# Mutating a nanobody against a Helicobacter protein related to the succinyl-CoA synthetase alpha subunit

Target sequence, possibly a single domain: MDFDIEHGDHSTTELILQYKYLAIVGLSPDPSRESHRVAAYLQEQGYHITPVYPDDSKPILGQKVYKTLSAALQDKHKRGETIFVVVVFRKPEAVLEVAKEMLQNDPIPLVFWMQLGIKNAEAKALLEAKGVVVVEDKCMLVEHQKLF

Starting nanobody: QVQLQESGGGLVQAGGSLRLSCAASGSLSILNARGWYRQAPGKEREFVAGIFPNGNTDYADSVKGRFTISRDNAKNTVYLQMNSLKPEDTAVYYCAVANPVGVRSRRAVWEKPDYWGQGTQVTVSS

Predicted structure:
Amino acid sequence: MDFDIEHGDHSTTELILQYKYLAIVGLSPDPSRESHRVAAYLQEQGYHITPVYPDDSKPILGQKVYKTLSAALQDKHKRGETIFVVVVFRKPEAVLEVAKEMLQNDPIPLVFWMQLGIKNAEAKALLEAKGVVVVEDKCMLVEHQKLF
Amino acid sequence: QVQLQESGGGLVQAGGSLRLSCAASGSLSILNARGWYRQAPGKEREFVAGIFPNGNTDYADSVKGRFTISRDNAKNTVYLQMNSLKPEDTAVYYCAVANPVGVRSRRAVWEKPDYWGQGTQVTVSS
């Protein structure tokens, strides 16, 4: 596996995929949706998934659902756990609000990953100014399969 | 390979201040966390302070409120501002690089750093 010279000896994608504790924003309970399929794959591969979705009345993939990213981050922090990577399945125009919400927390996750088809230059600039690593327009399932 | 070089150590009177610097070179991941540790004579090396690329920080209880860690990503350098120094702060101070991969919690990051500097002596006279 070639390393990305701009980001050190390892590609940024390869490094990020080693972080097993994820929050997934926009993780649908509907198994036919892309967000659910990707999350299910990652969970099968040993990732610890924290779903963020407006309807928290039932678990998603066997995991407690949080209505907001902040609620998820705060609860995990109280339990001595850390979410390092936030994965976003939201329309591009909705991404900025998720980024702003993430930055209002302590601790702040290290990575903000926008799934395939999702880009937001304003969110990227805001997050990178705070030292957050941003991935745009990539499917974490696909990137995982390329390496394993 | 990562190389770490500490500077800024020295002799200071109790109540005084020092600022340590740690410059890193080599193939450093942009996700690496940076930390300061210290080892007093006859004691085990202990965590002092740590900082993540996004500015998140951790401190040992013994230094909270007196020490401040910061980083300059453009210069690949971390700093430890040490105020209100006490004779008990006398130690060799080491900077280190830790990788948060595979750990459940932020504090666990500091248990086994991947790379160490050579150390700089801080001596606090009474």
């Amino acid at each position: 596996m070639d390393f990305d010279i701009e980001h050190g000896d390892h590609s940024t994608t390869e490094l990020i995929l080693q972080y097993k504790y994820l929050a997934i924003v926009g993780l649908s309970p509907d198994p036919s949706r892309e967000s659910h399929r990707v999350a299910a794959y990652l969970q099968e591969q040993g990732y610890h998934i924290t779903p963020v979705y407006p309807d928290d009345s039932k678990p998603i993939l066997g995991q407690k659902v949080y209505k907001t990213l902040s609620a998820a981050l705060q609860d995990k922090h109280k339990r001595g756990e850390t979410i390092f990577v936030v994965v976003v399945f939201r329309k591009p125009e909705a991404v900025l609000e998720v980024a702003k919400e993430m930055l209002q927390n302590d601790p702040i996750p290290l990575v903000f990953w926008m799934q395939l088809g999702i880009k937001n230059a304003e969110a990227k600039a805001l997050l990178e100014a705070k030292g957050v690593v941003v991935v745009e327009d990539k499917c974490m399932l696909v990137e995982h399969q390329k390496l394993f | 390979q990562v190389q770490l070089q500490e500077s800024g150590g020295g002799l200071v009177q109790a109540g005084g201040s020092l600022r340590l610097s740690c410059a890193a070179s080599g193939s450093l991941s942009i996700l690496n966390a940076r930390g300061w540790y210290r080892q007093a004579p006859g004691k085990e090396r202990e965590f002092v302070a740590g900082i993540f690329p996004n500015g998140n920080t951790d401190y040992a209880d013994s230094v909270k409120g007196r020490f401040t860690i910061s980083r300059d990503n453009a210069k690949n350098t971390v700093y430890l501002q040490m105020n209100s120094l006490k004779p008990e702060d006398t130690a060799v101070y080491y900077c280190a690089v830790a990788n948060p991969v595979g750990v459940r919690s932020r504090r666990a990051v500091w248990e086994k750093p991947d790379y160490w500097g050579q150390g700089t002596q801080v001596t606090v006279s009474s």

The site spans the target's helical Leu15 and Gln18, strand residues Tyr21, Val111 and Val133, and neighboring loops. The nanobody's CDR1 lies near Leu15 and Val133, CDR2 follows Pro107 to Leu110, and CDR3 reaches from Gln18 to Phe84 and Pro107. Numbering is sequential along each chain, not by an antibody scheme.

All structures and binding effects here are computed, not measured, and may be mistaken. Each step mutates the best design so far and is compared with it; mutations carry forward only where stated.

## Step 1: Leu31 to Trp, Phe52 to Ile

Mutating Leu31 to Trp and Phe52 to Ile is predicted to be strongly deleterious. Leu31 sits among the target's Leu15, Tyr19, Val111 and Val133, and Phe52 covers its Leu110. The mutant cannot be placed reliably, so crowding by Trp and lost coverage by Ile are only possible causes.

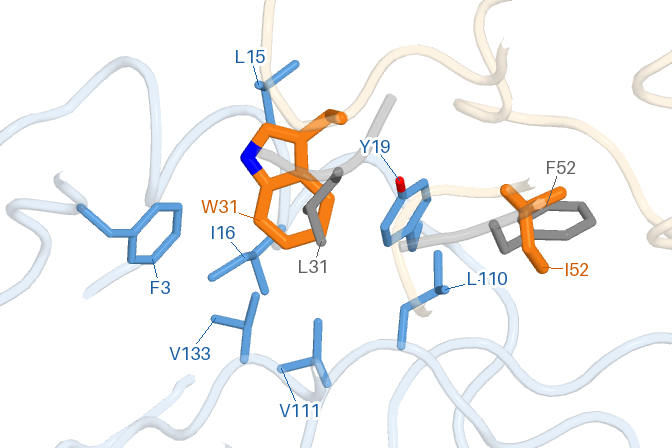
Leu31 to Trp and Phe52 to Ile near target Tyr19, Leu110 and Val133, with old side chains gray, new ones orange and target residues blue. Here and below, any dashes link polar atoms that lie close in one sampled model; the text counts only contacts that most of the models share.

## Step 2: Pro53 to Ser, Val101 to Ala

Pro53 to Ser with Val101 to Ala is expected to enhance affinity greatly. Position 53 still only grazes the target, and Ala101 keeps valine's contacts with target Gln18 and Tyr19. The nanobody's Phe52 and Val109 replace its Val103 against target Phe84. The loops may settle closer, though neither mutation can be credited alone. Both carry forward.

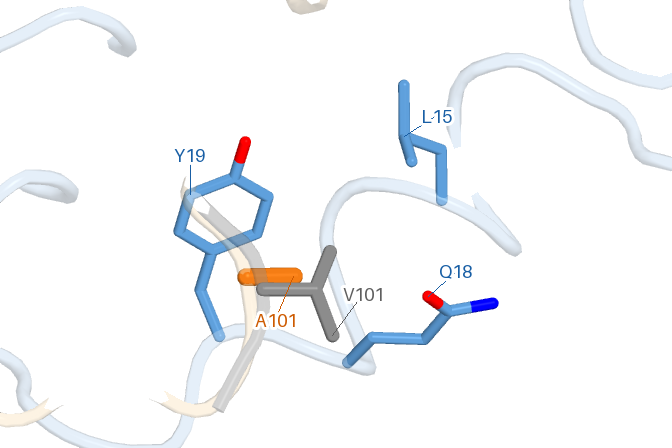
Val101 to Ala beside target Leu15, Gln18 and Tyr19.

## Step 3: Asn56 to Ser, Arg106 to Leu

Together, Asn56 to Ser and Arg106 to Leu are predicted to be deleterious. Ser56 loses asparagine's hydrogen bond to the target's Ile108 backbone. Leu106 keeps the backbone bond to target Thr82 and adds contact with Phe84, but the nanobody shifts and its Phe52 and Val109 leave that ring, possibly displaced by the leucine.

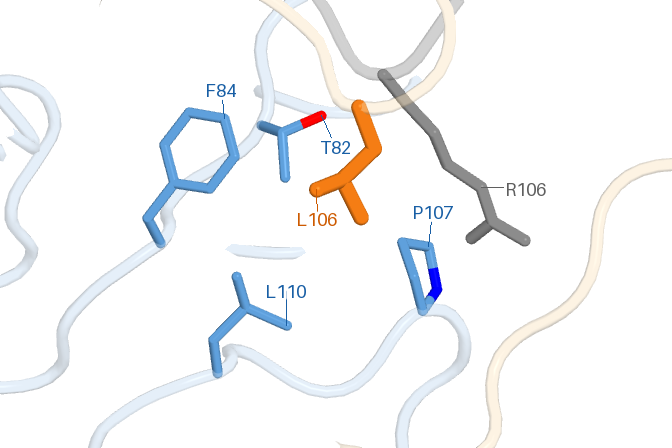
Arg106 to Leu near target Thr82, Phe84 and Pro107.

## Step 4: Asn56 to Ser, Glu111 to Asp

Paired with Glu111 to Asp, Asn56 to Ser is predicted to be beneficial. Ser56 gives up target Pro107 and Ile108, and position 111 makes no lasting contact before or after. The nanobody's Arg104 gains a hydrogen bond to the target's Arg79 backbone, so the benefit may be indirect. Both mutations are kept, and suspicion for step 3 falls on Leu106.

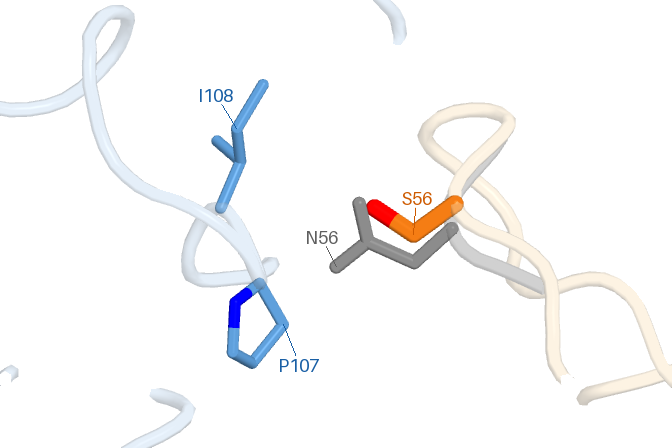
Asn56 to Ser beside target Pro107 and Ile108.

## Step 5: Ile30 to Leu, Arg104 to Ala

Changing Ile30 to Leu and Arg104 to Ala is expected to reduce affinity sharply. Leu30 preserves the contact with target Val133. Ala104 retains target Tyr21 and the main-chain bond to Thr82, but loses Glu81 and the bond to Arg79. Removing a long, positive side chain beside a glutamate is the likelier cause.

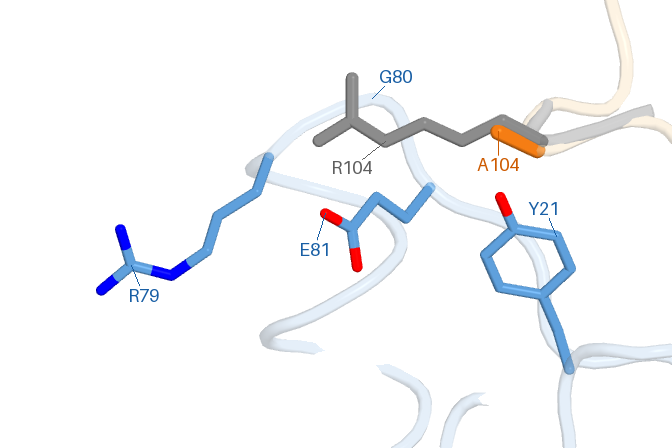
Arg104 to Ala near target Tyr21, Arg79 and Glu81.

## Step 6: Ser29 to Glu, Asn54 to Asp

The combination of Ser29 to Glu and Asn54 to Asp is predicted to be highly deleterious. Position 29 stays against target Leu15. Asp54 loses asparagine's hydrogen bonds to the backbone of target Ile108 and Pro109, and the nanobody's Phe52 leaves target Phe84 and Leu110. A carboxylate probably suits this patch of carbonyls and nonpolar side chains poorly.

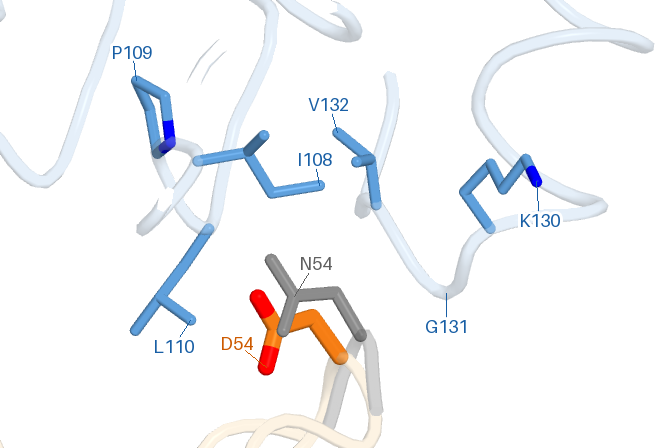
Asn54 to Asp near target Ile108, Pro109 and Leu110.

## Step 7: Leu31 to Phe, Ser56 to Asp

Leu31 to Phe plus Ser56 to Asp is expected to reduce affinity markedly. Phe31 extends leucine's contacts to target Leu15, Ile16 and Leu110, while the nanobody's Phe52 loses Leu110. Unlike the unengaged serine, Asp56 bonds to the target's Ile108 backbone, but it approaches the like-charged Asp106. Crowding, repulsion or both could be responsible.

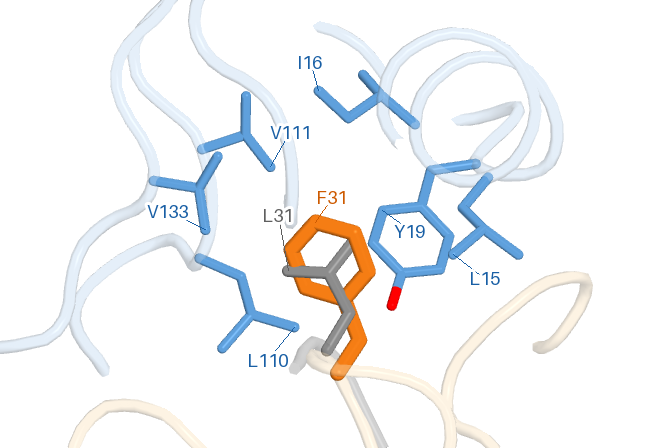
Leu31 to Phe among target Leu15, Ile16, Tyr19 and Leu110.

## Step 8: Ala101 to Val, Arg104 to Tyr

Mutating Ala101 to Val and Arg104 to Tyr is predicted to be very deleterious. Tyr104 keeps target Tyr21 and Thr82 but loses Glu81 and Arg79, as alanine did. Val101 still meets target Gln18 and Tyr19, yet the nanobody's Val103 again replaces Phe52 and Val109 at target Phe84. This reversal of step 2 suggests that a small residue at 101 favors the newer arrangement.

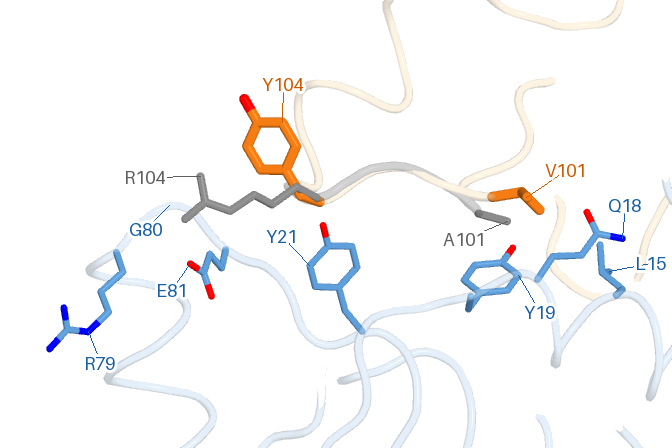
Arg104 to Tyr and Ala101 to Val near target Gln18, Tyr19, Tyr21 and Glu81.

## Step 9: Leu31 to Ile

On its own, Leu31 to Ile is expected to reduce affinity. Isoleucine keeps target Tyr19, Val111 and Val133 and adds Leu15 and Leu110, but the nanobody's Arg104 loses its bond to target Arg79. The added contacts do not explain the outcome; with the Trp and Phe variants, it suggests that leucine's particular shape matters.

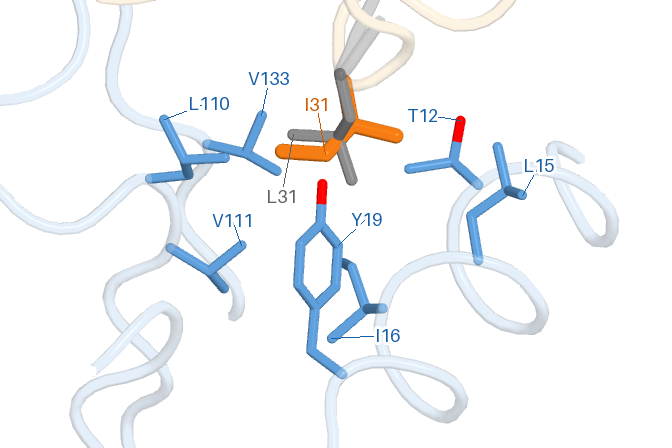
Leu31 to Ile among target Leu15, Tyr19, Val111 and Val133.

## Step 10: Ser56 to Asn, Arg104 to Val

Ser56 to Asn combined with Arg104 to Val is predicted to be deleterious. Asn56 regains target Pro107 and the bond to Ile108. Val104 holds target Tyr21, Glu81 and Thr82 but cannot bond to Arg79. Keeping Glu81 may be why the loss is milder than with Ala or Tyr, although the accompanying mutations differ.

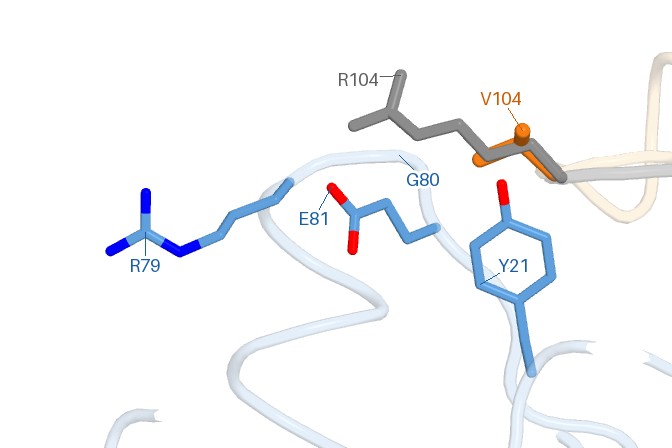
Arg104 to Val near target Tyr21, Arg79 and Glu81.

## Step 11: Asn54 to Thr

Asn54 to Thr is expected to enhance affinity. Asparagine's bonds to the target's Ile108 and Pro109 backbone give way to packing against Ile108, Leu110 and Val132, and the nanobody's Ser53 gains a hydrogen bond to the target's Gly131 backbone. Threonine's compact, uncharged, methyl-bearing side chain plausibly fits this nonpolar patch better. It is carried forward.

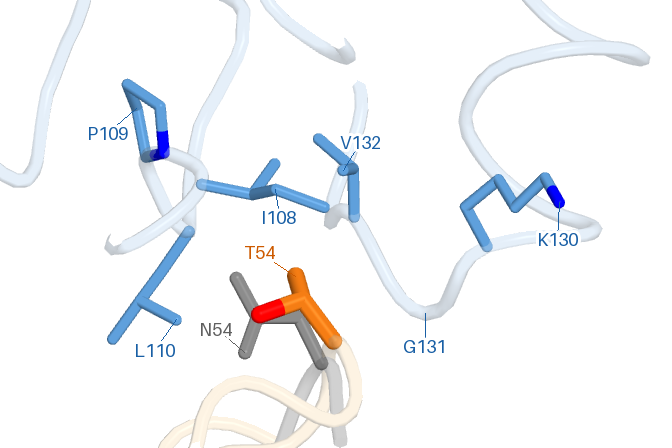
Asn54 to Thr near target Ile108, Leu110 and Val132.

## Step 12: Phe52 to Leu, Pro100 to Asp

Changing Phe52 to Leu and Pro100 to Asp is predicted to be severely deleterious. Both original residues rest against target Phe84 and Leu110, and Pro100 also meets Tyr19. No dependable binding mode emerges for the mutant. Burying a charge here is probably costly, and losing the aromatic ring may add to that.

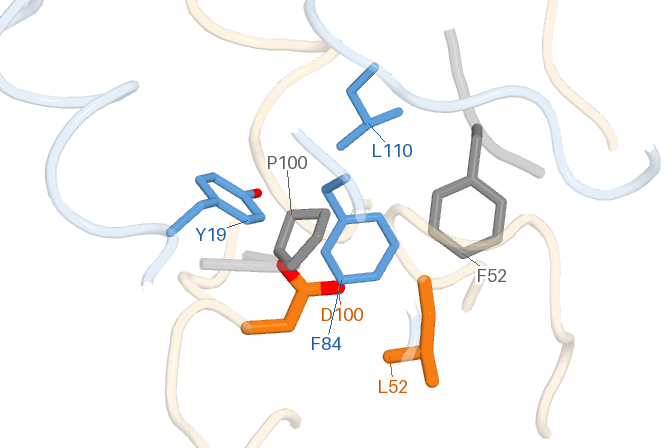
Pro100 to Asp and Phe52 to Leu near target Tyr19, Phe84 and Leu110.

## Step 13: Ser53 to Thr, Pro100 to Glu

Ser53 to Thr with Pro100 to Glu is expected to reduce affinity drastically. The mutant's placement is too uncertain to tell whether Thr53 keeps serine's bond to target Gly131. As in step 12, an acid replaces proline on a hydrophobic surface, making position 100 the likely cause.

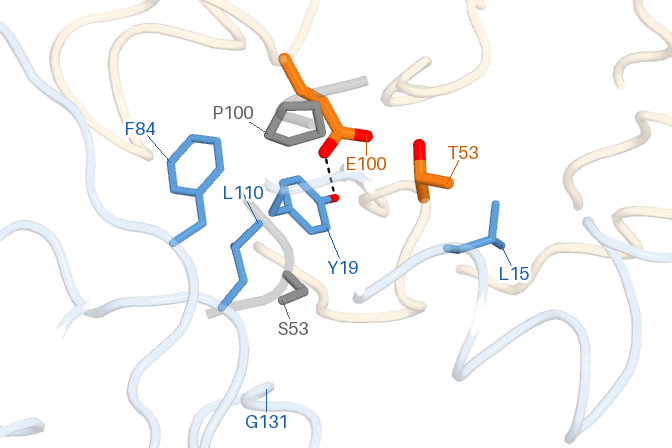
Pro100 to Glu and Ser53 to Thr near target Tyr19, Phe84, Leu110 and Gly131.

## Step 14: Ser29 to Asp, Ser53 to Pro

The pair Ser29 to Asp and Ser53 to Pro is predicted to be neutral. Asp29 meets target Leu15 more fully than serine, and Pro53 trades the Gly131 bond for contact with target Leu110. This tolerance hints that Asp54 drove the loss in step 6, and Ala101 the gain in step 2.

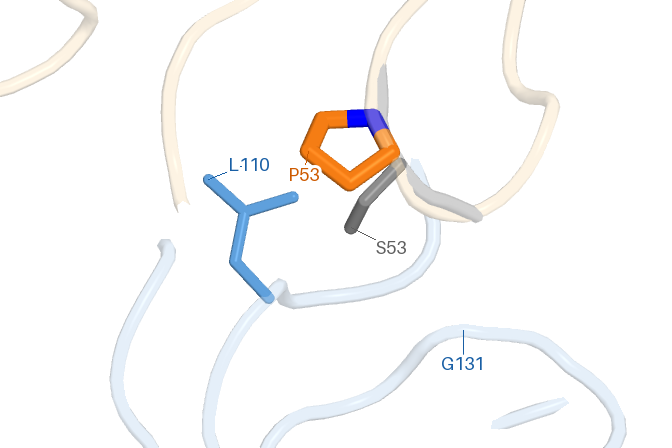
Ser53 to Pro beside target Leu110 and Gly131.

## Step 15: Ser29 to Phe, Ser53 to Ala

Ser29 to Phe and Ser53 to Ala are together expected to leave affinity about unchanged. Phe29 reaches target His7 and Leu15, while Ala53 loses the Gly131 bond and only brushes the surface. The effects may cancel, or both positions may simply be permissive.

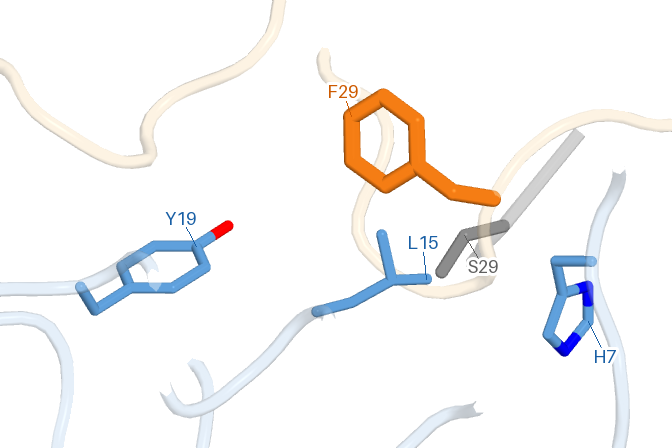
Ser29 to Phe near target His7, Leu15 and Tyr19.

## Step 16: Asn99 to Tyr

Asn99 to Tyr is predicted to be deleterious. Asparagine skims target Gln18 and Tyr19, whereas tyrosine reaches Ile5. The nanobody's Leu31 loses target Leu110 and its Ser53 loses the Gly131 bond, suggesting that the ring disturbs the neighboring loops.

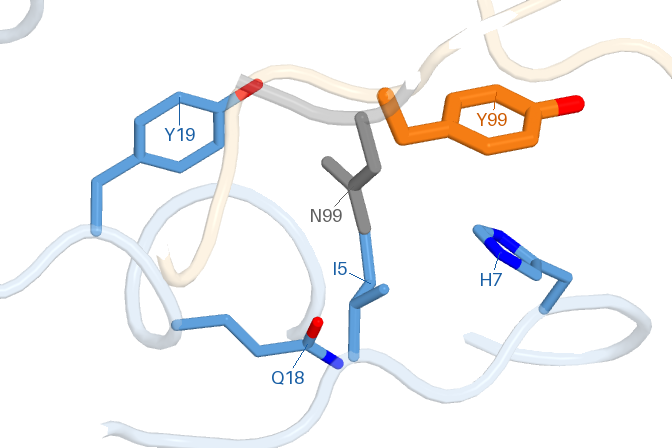
Asn99 to Tyr near target Ile5, Gln18 and Tyr19.

## What the predictions favor

The best design overall comes from step 11 and carries Ser53, Thr54, Ser56, Ala101 and Asp111. Its interface is confidently modelled, and it is predicted to bind far better than the start.

Final nanobody: QVQLQESGGGLVQAGGSLRLSCAASGSLSILNARGWYRQAPGKEREFVAGIFSTGSTDYADSVKGRFTISRDNAKNTVYLQMNSLKPEDTAVYYCAVANPAGVRSRRAVWDKPDYWGQGTQVTVSS

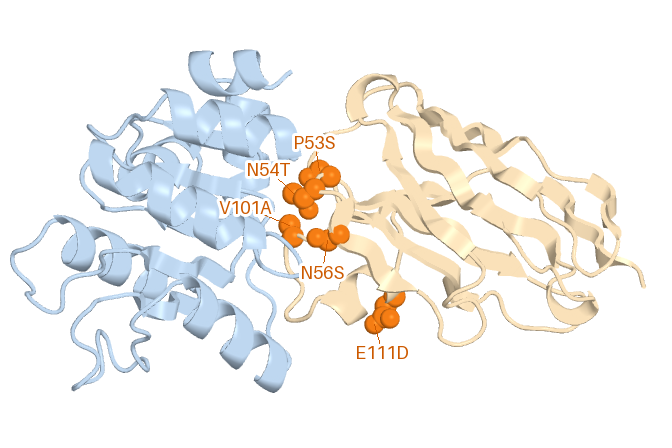
The final complex, with the target pale blue, the nanobody pale orange and side chains that differ from the start as orange spheres.

The predictions favor closely fitted nonpolar residues over the target's Tyr19, Phe84, Leu110 and Val133: leucine at nanobody position 31, phenylalanine at 52, proline at 100 and valine at 109. Position 54 suits threonine, and 101 appears to prefer a small side chain.

Around this core, they favor arginine at 104, lying along target Tyr21 and Glu81 and bonding to the Arg79 backbone. Arginine at 106 also appears useful, forming a salt bridge with target Asp106 in the final model, where the nanobody's Ser56 bonds to the target's Ile108 backbone. Positions 29 and 53 seem tolerant.

The changes to avoid are reshaping Leu31, adding tyrosine at 99 and, judging from paired mutations, replacing Phe52 or either arginine, or placing acids at 54, 56 or 100.